Binding this 4Fe-4S ferredoxin-type domain-containing protein from Chloroflexota means covering greasy side chains while satisfying the polar and charged groups beside them. The site is largely helical, with leucine and methionine lying close to glutamine, arginines and acidic residues. Every effect on binding described here came from structure prediction, and neither the structures nor the outcomes were measured.

Target sequence: MSLRRLILTKTGQDVSRCRGCRLCDEEYSREQDIPLYSLIQLILMNDEEVLTSRTLWSDEVLRCARDACTRELDLEKILLVLREESIRRGLVKTEGHQ

Starting nanobody, numbered sequentially along its chain: QVQLVESGGGLVQAGGSLRLSCAASGRTYSILHAGWFRQAPGKEREFVAVVKLSTGSTDYAHSVKGRFTISRDNAKNTVYLQMNSLKPEDTAVYYCAVLVLIPSHIFEVYWGQGTQVTVSS

At the start, the binder's H33, F37, L99, V109 and W111 together covered the target's L44 and M45, and binder F107 lay against target S38, L42 and E49. Binder E44 and E108 formed salt bridges with target R17 and R22, respectively. All changes were in the binder, each mutant being built on the best design so far, the current lead.

## Mutant 1

I106R, in CDR3, scored above the starting design and became the current lead. The isoleucine had only grazed target S38, whereas the arginine lay against target P35. Its long aliphatic stem may have suited the proline ring, and it formed no salt bridge.

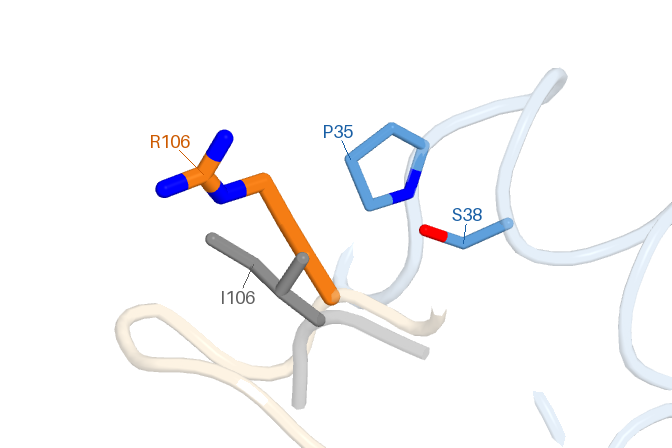
I106R near target P35 and S38, with the old side chain gray, the new one orange and target residues blue. Here and below, any dashes link polar atoms that lie close in one sampled model; the description keeps to bonds found in a majority of the models.

## Mutant 2

Y29S, A34G, F107Y and V109T together ranked better, and all were carried forward. In CDR3, Y107 kept the phenylalanine's contacts with target I34, S38 and L42 and added a hydrogen bond to E49. T109 traded packing on target Q41, L44 and M45 for a hydrogen bond to Q41. Binder D59 also gained a hydrogen bond to target S2. In CDR1, position 29 stayed off the target and position 34 still skimmed its M45. The new hydroxyls plausibly helped by finding polar partners, though neither was isolated.

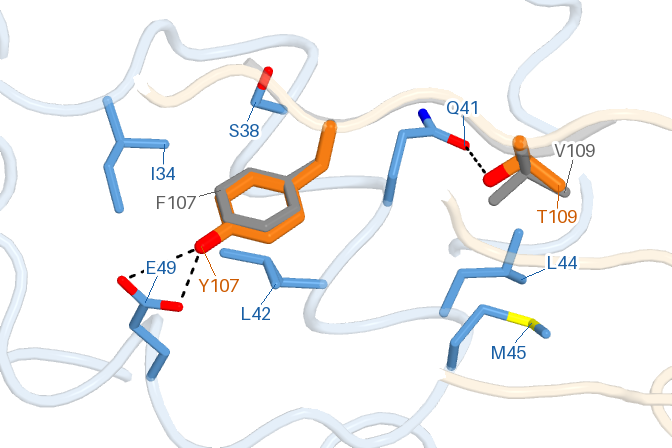
F107Y and V109T with target I34, S38, Q41, L42, L44, M45 and E49.

## Mutant 3

The mutant with G34A, H105G, R106I and T109I scored far below the current lead. I109 packed on target Q41, L44 and M45 but could not hydrogen-bond to Q41. G105 lost the histidine's contacts with target I34 and E49, I106 only brushed target P35 and S38, and A34 remained marginal. Binder F37, R45 and V50 also lost contacts, suggesting a wider loosening that could not be traced to one change.

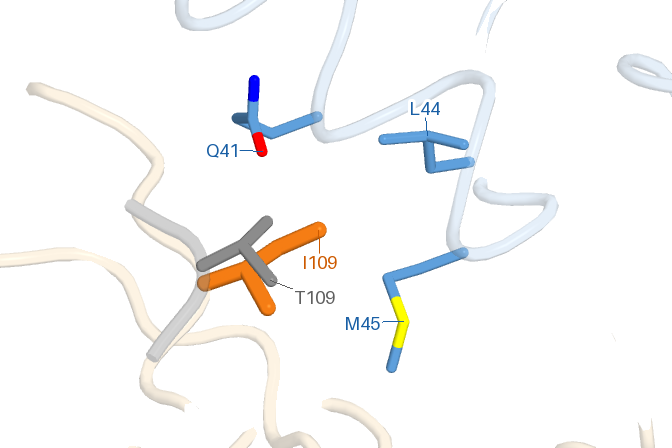
T109I beside target Q41, L44 and M45.

## Mutant 4

L99Y, S104E, R106K and T109L, all in CDR3, ranked far worse. No reliable complex was predicted, so only the old contacts offered clues. Binder L99 had rested on target Q41 and M45, where tyrosine may have been too large, and leucine could not replace T109's hydrogen bond. S104E also put an acid near target D33.

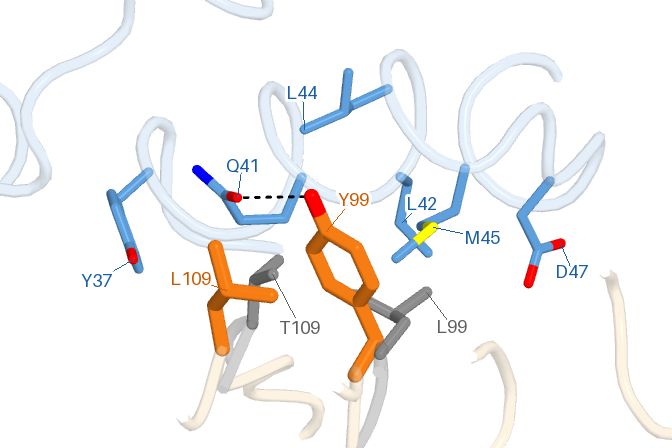
L99Y and T109L with target Y37, Q41, L42, L44, M45 and D47.

## Mutant 5

Combining G34T, G35M, D59E and Y107F gave a score far below the current lead, with no dependable binding mode. Both CDR1 glycines had sat at the edge of target M45, where larger residues may not have fitted. Y107F removed the hydroxyl that reached target E49, and D59E lengthened the CDR2 partner of target S2.

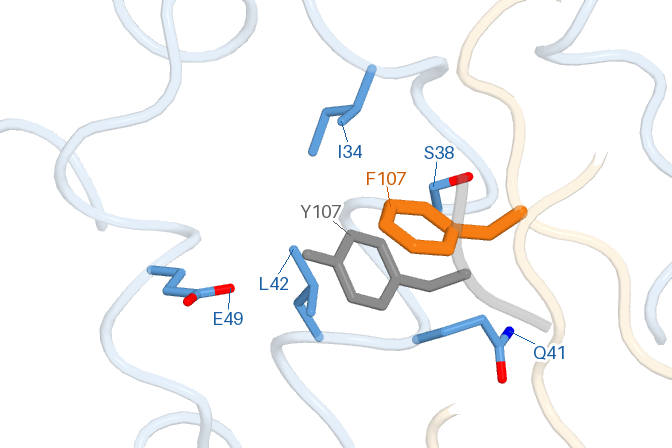
Y107F among target I34, S38, Q41, L42 and E49.

## Mutant 6

H33Y, G34L, L99H and E108L ranked far worse, and the binder's placement became uncertain. Binder H33 had both packed on target M45 and hydrogen-bonded to D47, a geometry tyrosine might not reproduce. L99H put a polar ring by the same methionine, while E108L removed the carboxylate that engaged target R22 and Y37.

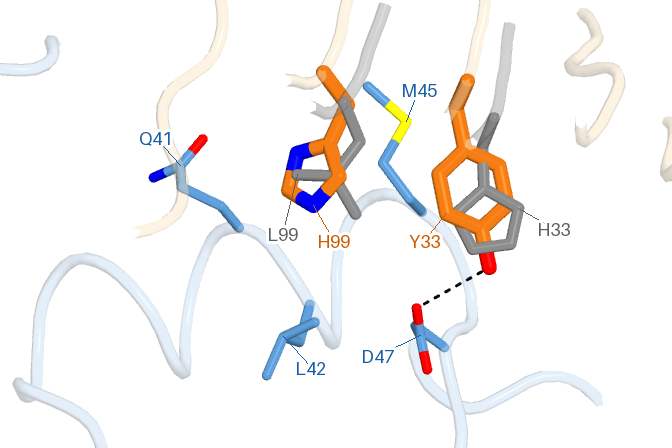
L99H and H33Y near target Q41, L42, M45 and D47.

## Mutant 7

With H33L, A97R, Y107F and T109I, the design scored far below the current lead and had no credible pose. Three changes removed the groups that had hydrogen-bonded to target D47, E49 and Q41. The other, A97R, introduced a long, charged side chain at the base of CDR3, near target M45.

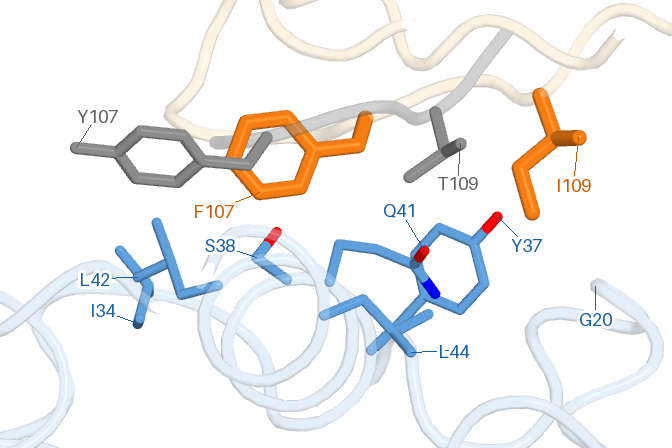
Y107F and T109I with target G20, I34, Y37, S38, Q41, L42 and L44.

## Mutant 8

L32D, V50W, H105S and Y107W also ranked far worse, leaving the complex unresolved. Aspartate at binder position 32 may have been repelled by target D47. Tryptophans could have crowded the places where binder V50 met target M45 and Y107 met I34, S38 and L42. Serine was probably too short to retain H105's contacts.

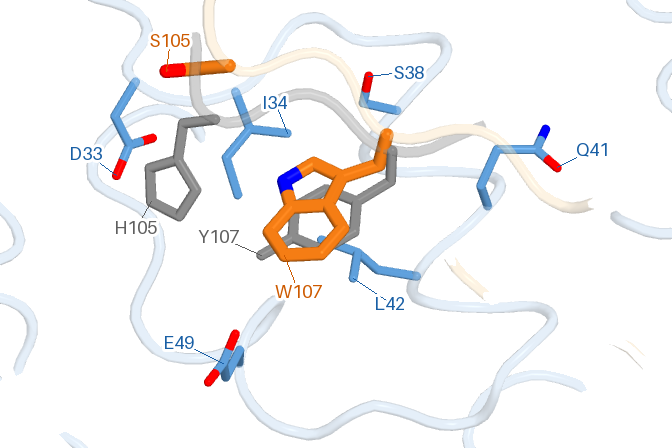
Y107W and H105S near target D33, I34, S38, Q41, L42 and E49.

## Mutant 9

G34Q, D59N, V98P and H105I scored far below the current lead. The binder adopted a different pose, with its N59 leaving target S2 for Q41 and L44, and its P98 backbone hydrogen-bonding to target R22. Binder Q34 had no stable contact, and I105 merely grazed target Y28. The new hydrogen bonds thus belonged to a less favored arrangement.

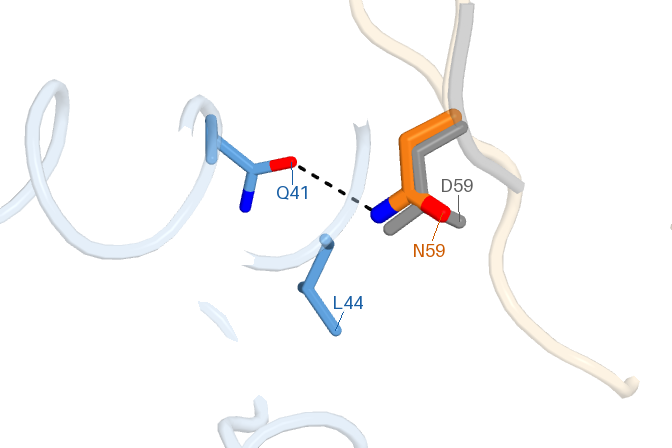
D59N with target Q41 and L44, the old binder laid onto the new pose.

## Mutant 10

A97R alone ranked far worse, and no trustworthy pose emerged. The alanine had made only slight contact with target M45, but arginine probably lacked both room and a charge partner there. This change could by itself have accounted for the result of mutant 7.

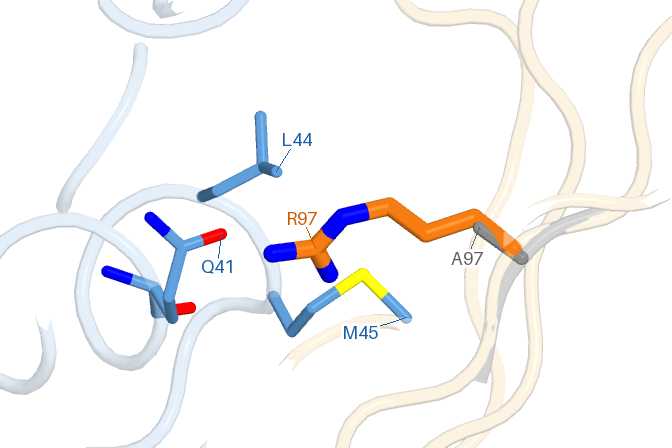
A97R laid onto the earlier design's pose, near target Q41, L44 and M45.

## Mutant 11

E108D scored about level with the current lead and was not kept. The shorter acid preserved the salt bridge to target R22, along with the hydrogen bond and packing on Y37, so this CDR3 position tolerated either length. Binder E44 lost its salt bridge to target R17 without evident cost.

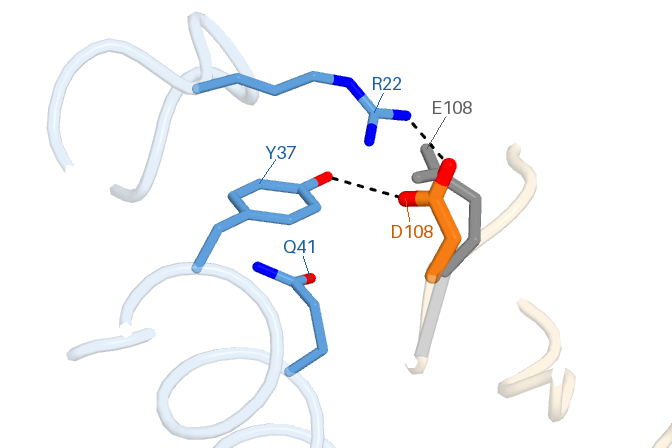
E108D with target R22, Y37 and Q41.

## Mutant 12

T55S, L101R, S104P and H105G ranked better, and this mutant became the current lead. Binder positions 55 and 101 had no stable target contact before or after, and P104 lost a faint one with target D33. G105 gave up packing on target I34 and a hydrogen bond to E49, only skimming D33, I34, P35 and S38. Binder Y107 also lost its bond to E49. The contacts did not explain the gain, although the proline and glycine may have favored a suitable CDR3 turn. H105G, also present in mutant 3, was evidently not harmful in every setting.

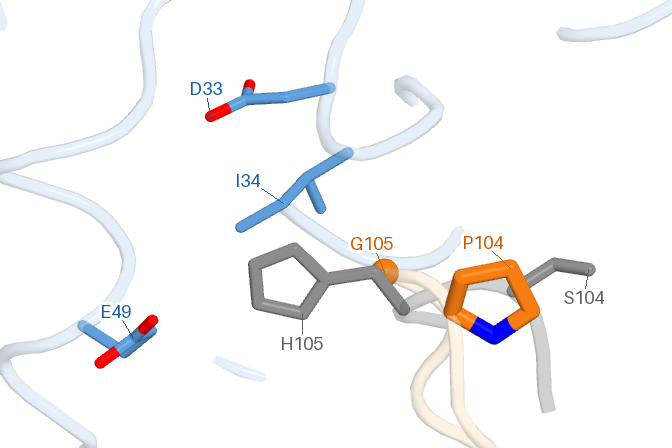
H105G and S104P near target D33, I34 and E49.

## Mutant 13

E108H left the ranking essentially unchanged, and glutamate was retained. Histidine replaced the salt bridge to target R22 with a hydrogen bond and kept both interactions with Y37, while binder Y107 regained its bond to target E49. Position 108 therefore seemed not to require a negative charge.

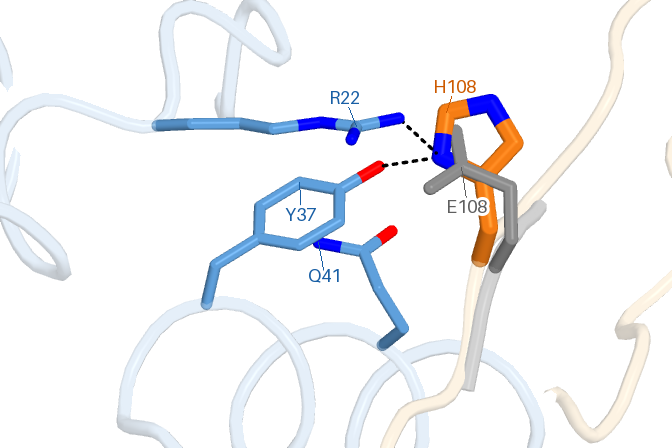
E108H with target R22, Y37 and Q41.

## Mutant 14

The reversion R106I scored about the same as the current lead, which kept its arginine. Isoleucine now packed on target P35 too, and binder E108 added packing on target R22. Arginine's earlier advantage may have come from reaching P35, which either residue could do in the altered loop.

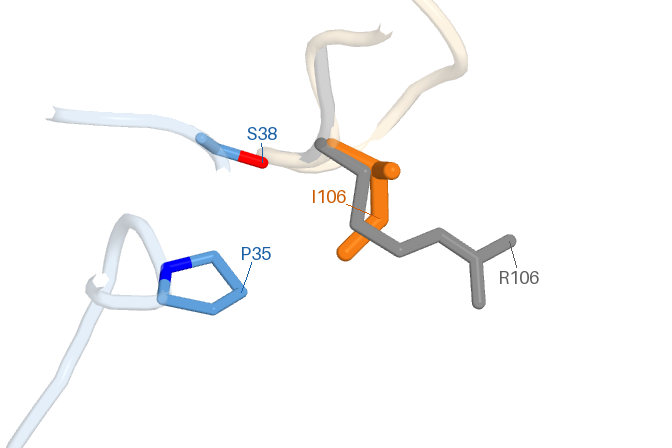
R106I beside target P35 and S38.

## Mutant 15

H33L, D59S, A97F and R106K ranked far worse, with no convincing complex. Leucine could not keep binder H33's hydrogen bond to target D47, and phenylalanine again added bulk at position 97, near target M45. The effects of changing the partners of target S2 and P35 could not be separated from these.

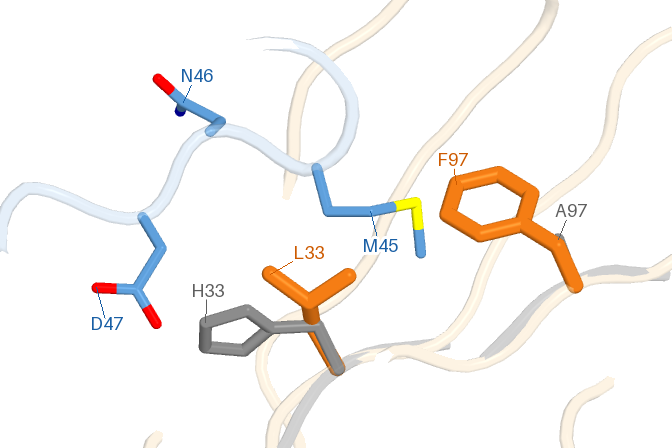
H33L and A97F laid onto the earlier design's pose, near target M45, N46 and D47.

## Mutant 16

L32I, G34H, G105I and E108N scored below the current lead. I105 packed on target Y28, D33 and P35, N108 hydrogen-bonded to target R22 and Y37 without packing on the latter, and I32 stayed peripheral. Binder K52, L99 and R106 gained contacts, including a salt bridge from R106 to target D25. However, binder H34 lost touch with target M45, Y107 left target I34, and R45 lost its bond to the target's S16 backbone. The added contacts apparently did not offset these losses.

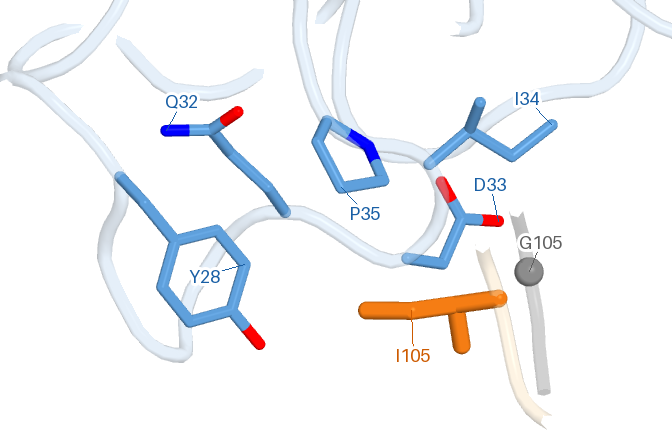
G105I with target Y28, Q32, D33, I34 and P35.

## Mutant 17

G34E, G35Y, D59Y and G105P ranked far worse, and the prediction did not settle on a pose. Charge and bulk replaced the two glycines bordering target M45, and a large ring replaced the acid bonded to target S2. Proline may also have blocked a backbone shape available to binder G105.

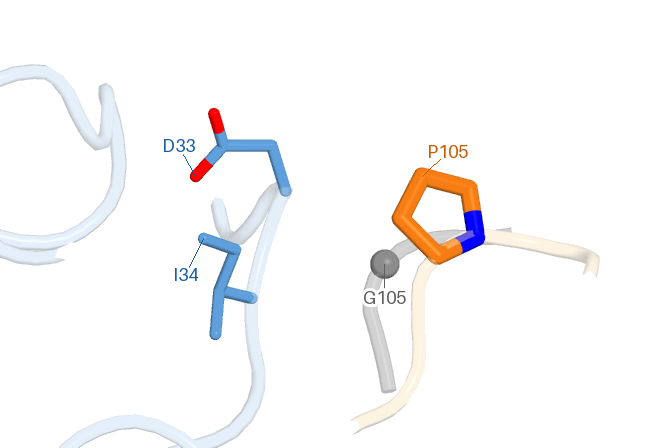
G105P laid onto the earlier design's pose, near target D33 and I34.

## Mutant 18

D59E, L99R, Y107F and T109L scored far below the current lead, again without a reliable pose. Arginine brought a charge to where binder L99 had covered target M45, and T109L removed the hydrogen bond to target Q41. Both were plausible causes, but neither was tested alone.

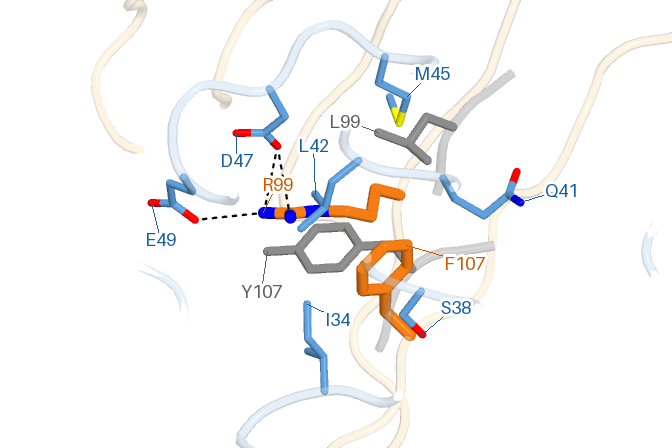
Y107F and L99R with target I34, S38, Q41, L42, M45, D47 and E49.

## What the predictions favor

Mutant 12 was the best design overall, ranking far better than the start with a confidently predicted interface. It carried Y29S, A34G, T55S, L101R, S104P, H105G, I106R, F107Y and V109T.

Final sequence: QVQLVESGGGLVQAGGSLRLSCAASGRTSSILHGGWFRQAPGKEREFVAVVKLSSGSTDYAHSVKGRFTISRDNAKNTVYLQMNSLKPEDTAVYYCAVLVRIPPGRYETYWGQGTQVTVSS

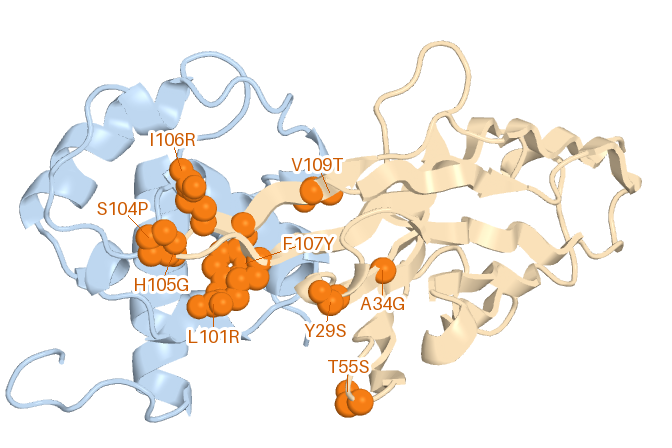
The final complex, with the target pale blue, the binder pale orange and side chains that differ from the start as orange spheres.

The predictions favored a close nonpolar cover for target L44 and M45, supplied by binder F37, V50, L99 and W111. Around it, they favored polar partners: binder H33 for target D47, T109 for Q41, D59 for S2, and R45 for the backbone of S16 and C18. Binder Y107 provided an aromatic ring against target I34, S38 and L42, though its bond to E49 was dispensable. Position 108 accepted glutamate, aspartate or histidine as a hydrogen-bonding partner for target R22 and Y37, and position 106 accepted arginine or isoleucine against target P35.

The clearest thing to avoid was arginine at binder position 97. Mutants with residues larger than alanine at 34 or 35, replacements for H33 or L99, or isoleucine or leucine in place of T109 also consistently ranked worse, although always in combination with other changes. Overall, the predictions favored small residues at the tight margins of target M45 and preserved hydrogen bonds around the hydrophobic patch.